Scientist: The target is the SH2 domain of human SH2 domain-containing protein 4A: WFHGILTLKKANELLLSTGMPGSFLIRVSERIKGYALSYLSEDGCKHFLIDASADAYSFLGVDQLQHATLADLVEYHKEEPITSLGKELLLYPC

The starting nanobody, numbered sequentially along its chain, is: EVQLVESGGGVVQPGRSLRLSCAASGFTISSYLMHWVRQAPGKGLEWIGNIWSGGTTKYNPSLKSLVTISRDDSTNTLYLQMNSLRAEDTAIYYCARAPDGGVLEEEDDGYNYWGKGTLVTVSS

Here is the predicted structure of the unmutated complex.
């Protein structure tokens, strides 16, 4: 599921080719100079920003739970939605 | 059209305080979850904190004692107060409006609901 440097547009193409909501990947965005988790929802693709500033990983904004590695973040969100109101589960590594 | 314009950055000595402003247009700031985020040179994005539509604030635990977020609804302006500034607080500071669900997102045309940032340099 880890893709080094990858554009948002290419991530959309990869996710949409799976046709499976719950498909995801992690990429490095050159535009933001940081990590993003790209996710296929039933309503289309989303690109969640990742905070990596404290030698730990969390989603940028509302999630205060920090993970030691990107793999730990992925494992945690296999069963825990990314957003408080959402149903974003990391089901199918792309 | 949604716009966010940060201001108040500049060079400041260690130990001093600084207040940043974020002027919002095209929407009512009190109706949305608003964030402050920063990016130090050569580092990734770091969440500072947010303010909810009802006025409740939450902060990054590592910064909680140093920062205060407030909002002036009459001027549609978001504020970040920073105290006891250190060299490691040197960064570009952004304000952002959260999409539904609260997690900040990258979009096709960049950060639709982010400002361009204001640079704070902490240097003696």

Every structure and binding change here is computed by a model, not measured.

What does Y59R in the binder's CDR2 do?

Colleague: It is predicted to be neutral. Neither tyrosine nor arginine keeps a stable contact with the target, which probably explains why trading an aromatic ring for a positive charge matters so little. The parent sequence keeps Y59.

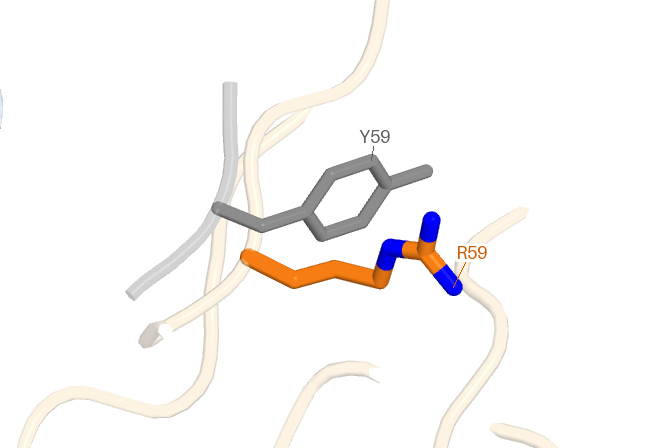
Close-up of Y59R, with the old side chain gray and the new one orange; target residues, blue when present, are too distant to be drawn. Here and below, any dashes link polar atoms that lie close in one sampled model; only those that persist from model to model count as bonds in the text.

Scientist: What about E105R, in CDR3?

Colleague: That is predicted to boost binding. Glutamate lies against target H47 and F48, whereas arginine lies against K46 and H47. This brings two positive charges together, so simple charge pairing does not explain the gain, though packing by arginine's long side chain might. Nearby, a backbone hydrogen bond to target R31 passes from binder E107 to E106. E105R joins the parent sequence.

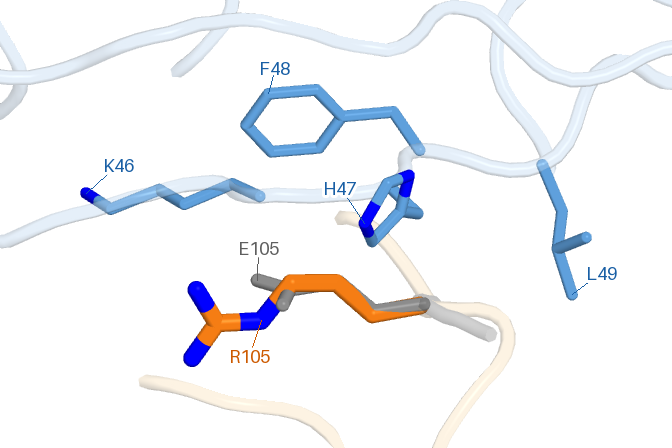
E105R beside target K46, H47, F48 and L49.

Scientist: And N112D, further along CDR3?

Colleague: Computed binding goes down. Neither asparagine nor aspartate steadily touches the target, so direct contacts offer no explanation. The backbone hydrogen bond to target R31 moves back from binder E106 to E107, suggesting that another negative charge may shift this already acidic loop. N112 stays.

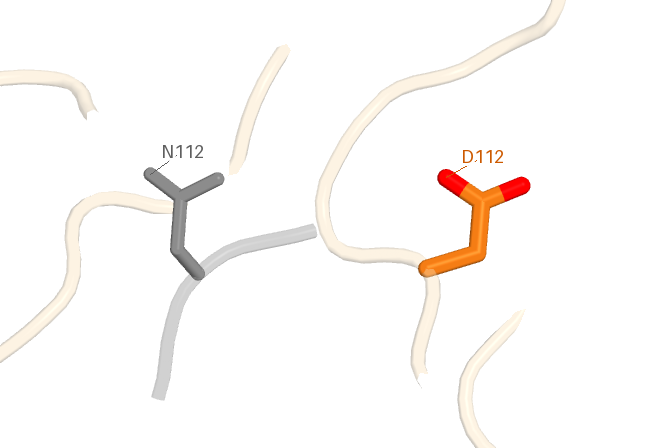
N112D, with the old binder laid onto the new pose and no target residue near enough to draw.

Scientist: How does E107Y in the same loop fare?

Colleague: Computed binding is essentially unchanged. Glutamate rests against target L8. With tyrosine, binder D108 takes over that contact, and position 107 makes the backbone hydrogen bond to target R31 in place of binder E106. The loop seems to trade comparable interactions, with no evident gain from the ring. The parent sequence retains E107.

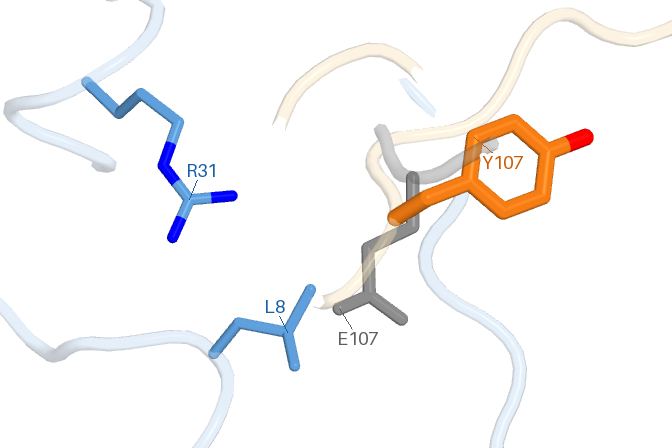
E107Y with target L8 and R31.

Scientist: What happens with G102R, also in CDR3?

Colleague: This variant is less likely to bind, by the model. Glycine just grazes L60, G61 and V62 in a target loop, while arginine settles against V62. That contact brings no net benefit, perhaps because the binder's backbone needs glycine's flexibility or small size here. G102 is kept.

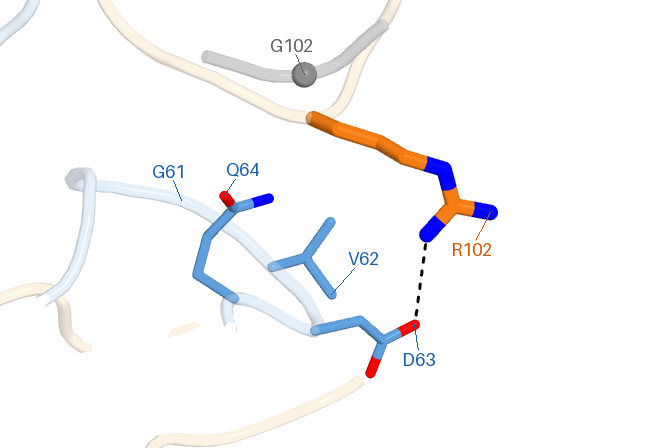
G102R near target G61, V62, D63 and Q64.

Scientist: What does the CDR3 substitution E106N do?

Colleague: It is predicted to diminish binding sharply. Glutamate forms salt bridges with target R27 and R31, hydrogen bonds to S29, pairs its backbone with that of H47, and sits against L8 and L49. The model cannot place the asparagine variant reliably, so its contacts are unknown. A shorter, neutral side chain would presumably be a poor partner for the two arginines. E106 remains.

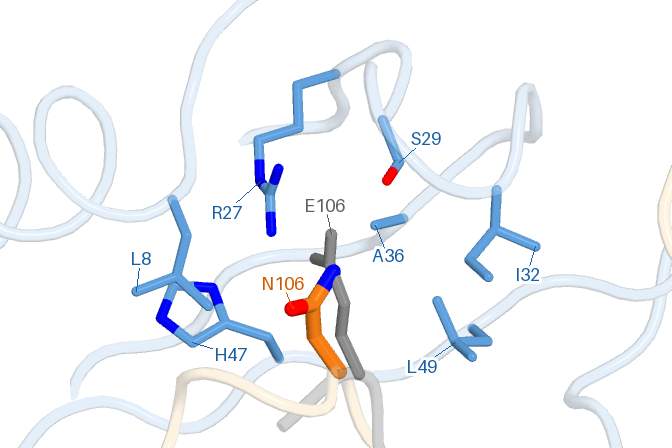
E106N among target L8, R27, S29, I32, H47 and L49.

Scientist: And V103S, in that loop too?

Colleague: Computed binding falls steeply. Valine nestles among target F48, F59, V62 and T83, whereas serine reaches only F48. The likely cause is that a small, polar side chain leaves this largely hydrophobic patch poorly covered. Binder E106 also loses its backbone hydrogen bond to target R31. The parent sequence keeps V103.

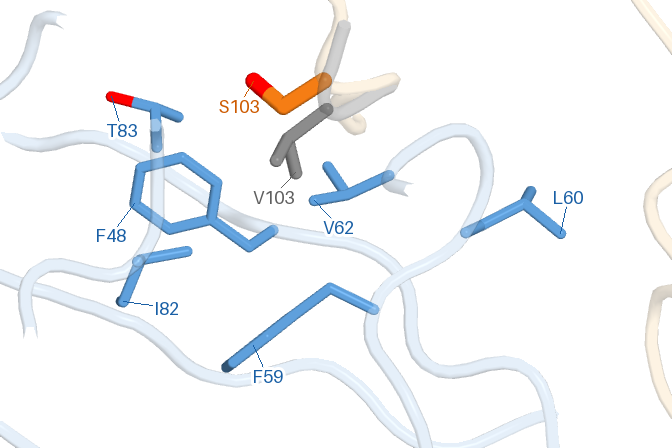
V103S with target F48, F59, L60, V62, I82 and T83.

Scientist: Returning to binder position 105, what about R105V?

Colleague: It is predicted to be deleterious. Valine touches target H47 and F48, as the original glutamate does, and gives up arginine's contact with K46. Removing the neighbouring like charges therefore does not help overall, which suggests that arginine's reach is worth more than any repulsion costs. R105 stays.

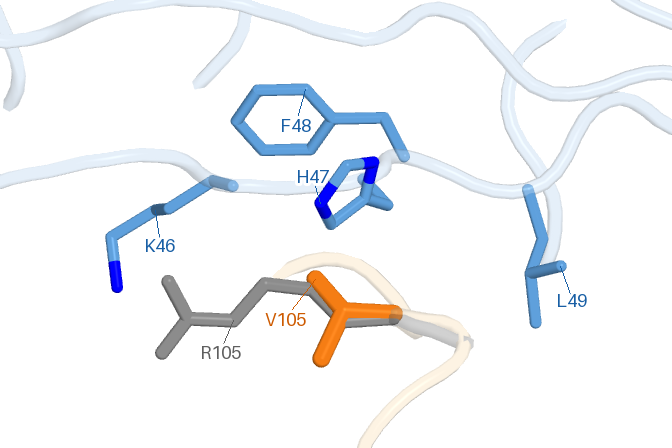
R105V alongside target K46, H47, F48 and L49.

Scientist: How does L104I, next door, compare?

Colleague: Computed binding drops. Both isomers make backbone hydrogen bonds to the backbones of target L49 and L60, and both lean on L60. Isoleucine also meets target G61, while binder E107 loses its contact with target L8. These differences do not clearly explain the result; branching next to the backbone may suit this tightly held segment less well. L104 is retained.

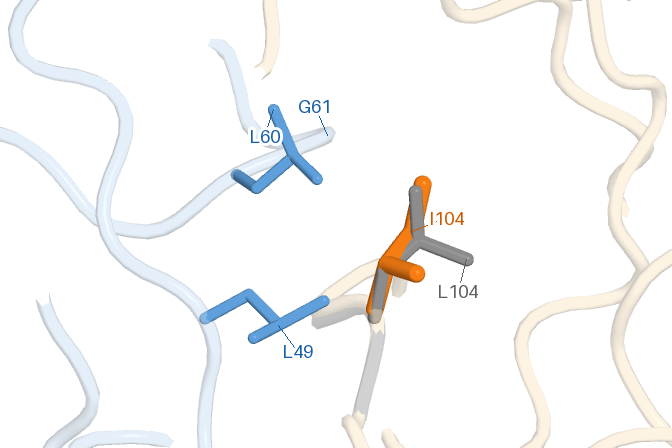
L104I with target L49, L60 and G61.

Scientist: What is the effect of D100P, near the start of CDR3?

Colleague: It is predicted to be beneficial. Aspartate has no lasting target contact, and proline only brushes target L85. Further along the loop, binder E107 leaves target L8 to lie against H47 and hydrogen bond to its backbone. Proline may restrict the loop to a useful shape, or removing a negative charge may help; this variant cannot separate the two. The parent sequence now carries D100P/E105R.

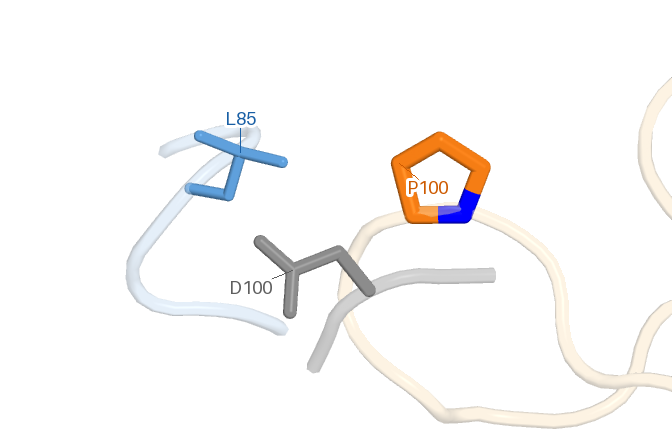
D100P next to target L85.

Scientist: And P99D, one residue earlier?

Colleague: That variant is far less likely to bind, by the model. Neither residue has a consistent target contact, so the cause is not visible at the interface. As at binder position 100, proline is favored over aspartate, possibly through loop shape or charge. P99 stays.

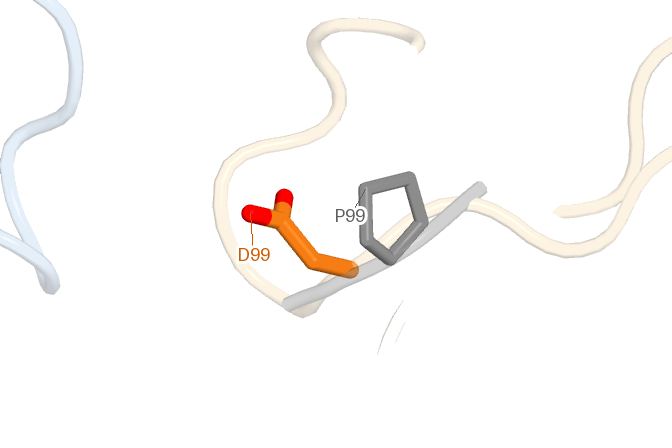
P99D, with no target residue close enough to appear.

Scientist: What does E106D do in the binder?

Colleague: Computed binding goes down a great deal. Aspartate preserves the salt bridges with target R27 and R31 and the hydrogen bond to S29. However, it loses glutamate's packing against L8, R31 and I32, and binder V103 parts from target T83. Charge alone appears insufficient: glutamate's extra methylene probably lets it reach the arginines while the loop stays well seated. E106 is kept.

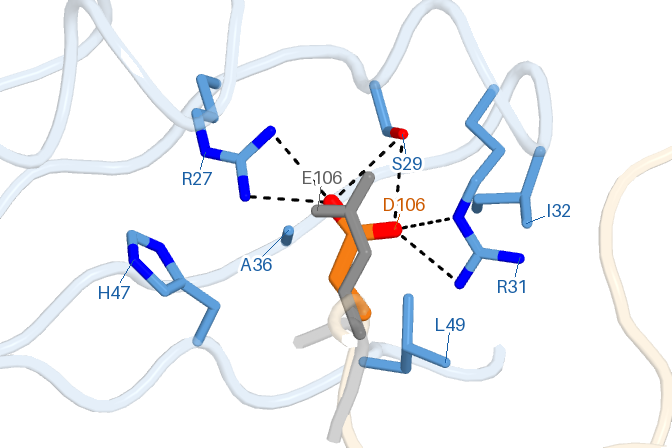
E106D among target R27, S29, R31, I32, H47 and L49.

Scientist: How about G102I in CDR3?

Colleague: It is predicted to be strongly deleterious. Where glycine skims target G61 and V62, isoleucine presses against V62 and adds a hydrogen bond between their backbones. Binder framework residue W47 also gains contact with V62. The added contacts do not account for the loss, which may reflect the strain of fitting a branched residue into a glycine position. G102 remains.

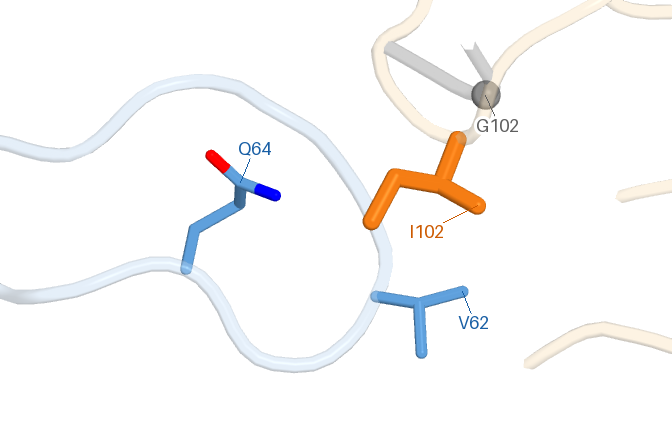
G102I with target V62 and Q64.

Scientist: What happens with E107T in the binder?

Colleague: It is predicted to diminish binding greatly. In this parent sequence, glutamate lies along target K46 and H47 and hydrogen bonds to the H47 backbone. Threonine loses those interactions and makes only glancing contact with target L8 and R31. Tyrosine is tolerated here before D100P, so either threonine's short, branched shape suits the loop poorly or glutamate matters more once P100 is present. E107 stays.

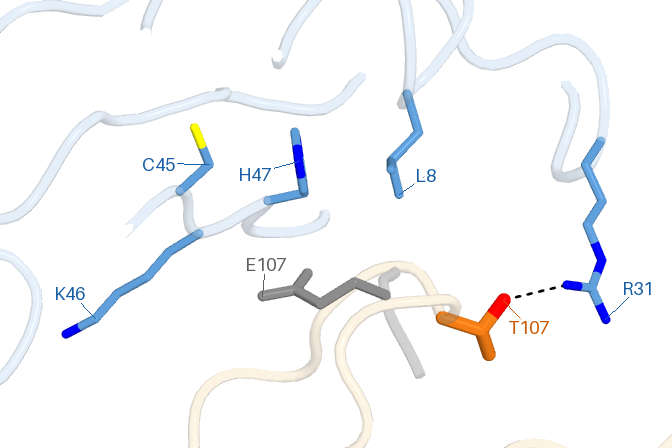
E107T near target L8, R31, C45, K46 and H47.

Scientist: And E106V, beside it?

Colleague: Computed binding drops heavily. Valine keeps the backbone pairing with target H47 and the contact with L49, but its hydrocarbon side chain cannot form the salt bridges to R27 and R31 or the hydrogen bond to S29. Binder E107 also lets go of target H47. Together with asparagine and aspartate, this suggests the site needs both glutamate's charge and its length. The parent sequence keeps E106.

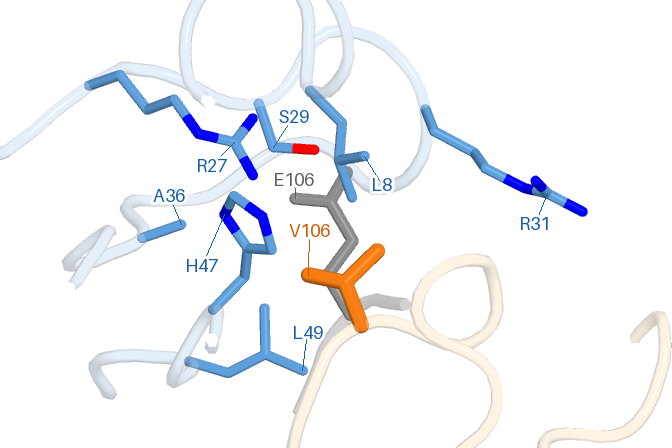
E106V among target L8, R27, S29, R31, H47 and L49.

Scientist: What does R105E, restoring the starting residue, do now?

Colleague: The model makes it much less likely to bind. Arginine here spans target K46, H47 and F48, while glutamate touches only the latter two and forms no salt bridge with the lysine. Binder E106 loses its backbone hydrogen bond to target R31, and binder E107 loses its hold on target H47. Arginine may therefore help position its neighbours, and it is retained.

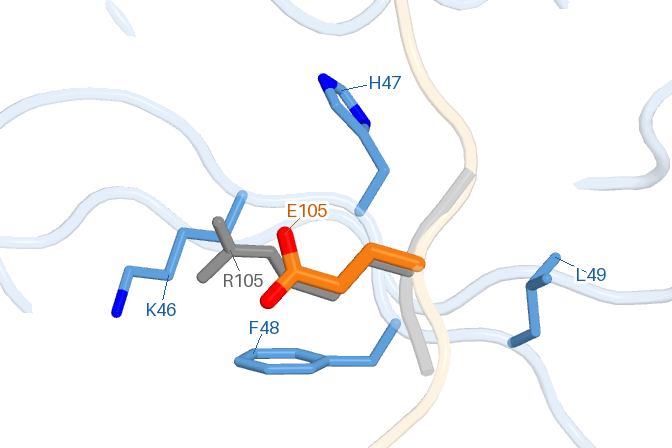
R105E with target K46, H47, F48 and L49.

Scientist: How does the binder respond to G102T?

Colleague: Predicted binding goes down markedly. Threonine, like glycine, only lightly touches target G61 and V62, so contacts do not explain it. Threonine and isoleucine both branch at the beta carbon and both bring large losses, against a more moderate one for arginine in an earlier parent. That pattern fits a constraint on backbone shape. G102 stays.

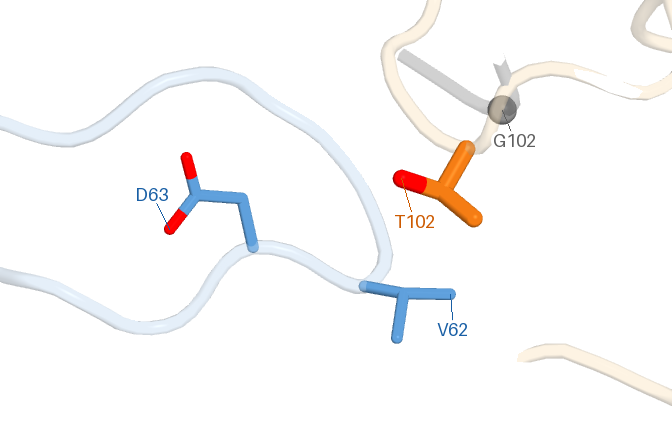
G102T beside target V62 and D63.

Scientist: What about H35Q, in CDR1?

Colleague: Computed binding goes up. Histidine rests against target G61, whereas glutamine hydrogen bonds to the backbone of target V62, and binder W47 gains contact with V62 too. The flexible amide plausibly reaches a backbone partner that the rigid ring does not. H35Q enters the parent sequence.

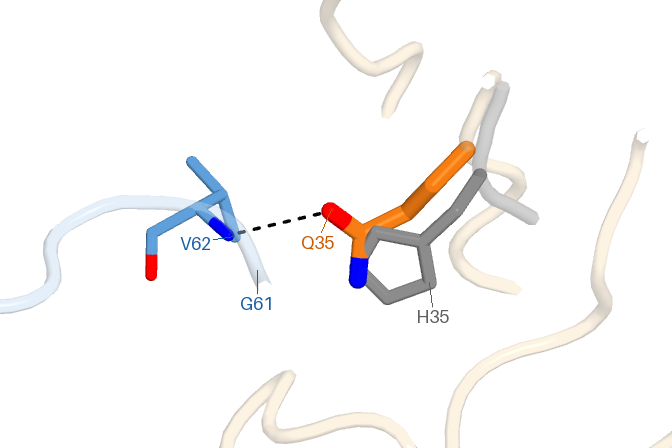
H35Q with target G61 and V62.

Scientist: Which design comes out best overall?

Colleague: H35Q/D100P/E105R, which has a confidently modelled interface and is predicted to be far more likely to bind than the starting nanobody. Its sequence is: EVQLVESGGGVVQPGRSLRLSCAASGFTISSYLMQWVRQAPGKGLEWIGNIWSGGTTKYNPSLKSLVTISRDDSTNTLYLQMNSLRAEDTAIYYCARAPPGGVLREEDDGYNYWGKGTLVTVSS

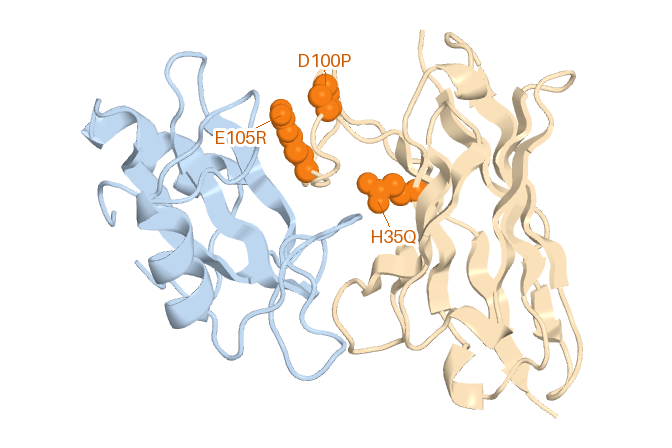
The whole final complex, with the target pale blue, the binder pale orange and the H35Q/D100P/E105R side chains as orange spheres.

Scientist: So what does this target want from a binder?

Colleague: The predictions favor an interface built on binder CDR3 positions 103 to 106. Hydrophobic V103 covers target F48 and F59, and L104 pairs its backbone with target L49 and L60. Long R105 lies against target K46 despite their like charges, while E106 supplies the charge and reach for target R27, S29 and R31.

Around that core, they favor prolines at binder positions 99 and 100 and glycine at 102, probably for loop shape, plus glutamine at 35 to hydrogen bond with the target's V62 backbone. Binder framework residues L45, W47 and W114 add hydrophobic contact around target L60 to V62, though no variant tests them.

They disfavor shortening or neutralizing binder E106, replacing G102 with a bulky or branched residue, and placing serine at 103, isoleucine at 104, valine or glutamate at 105, threonine at 107, or aspartate at 99, 100 or 112.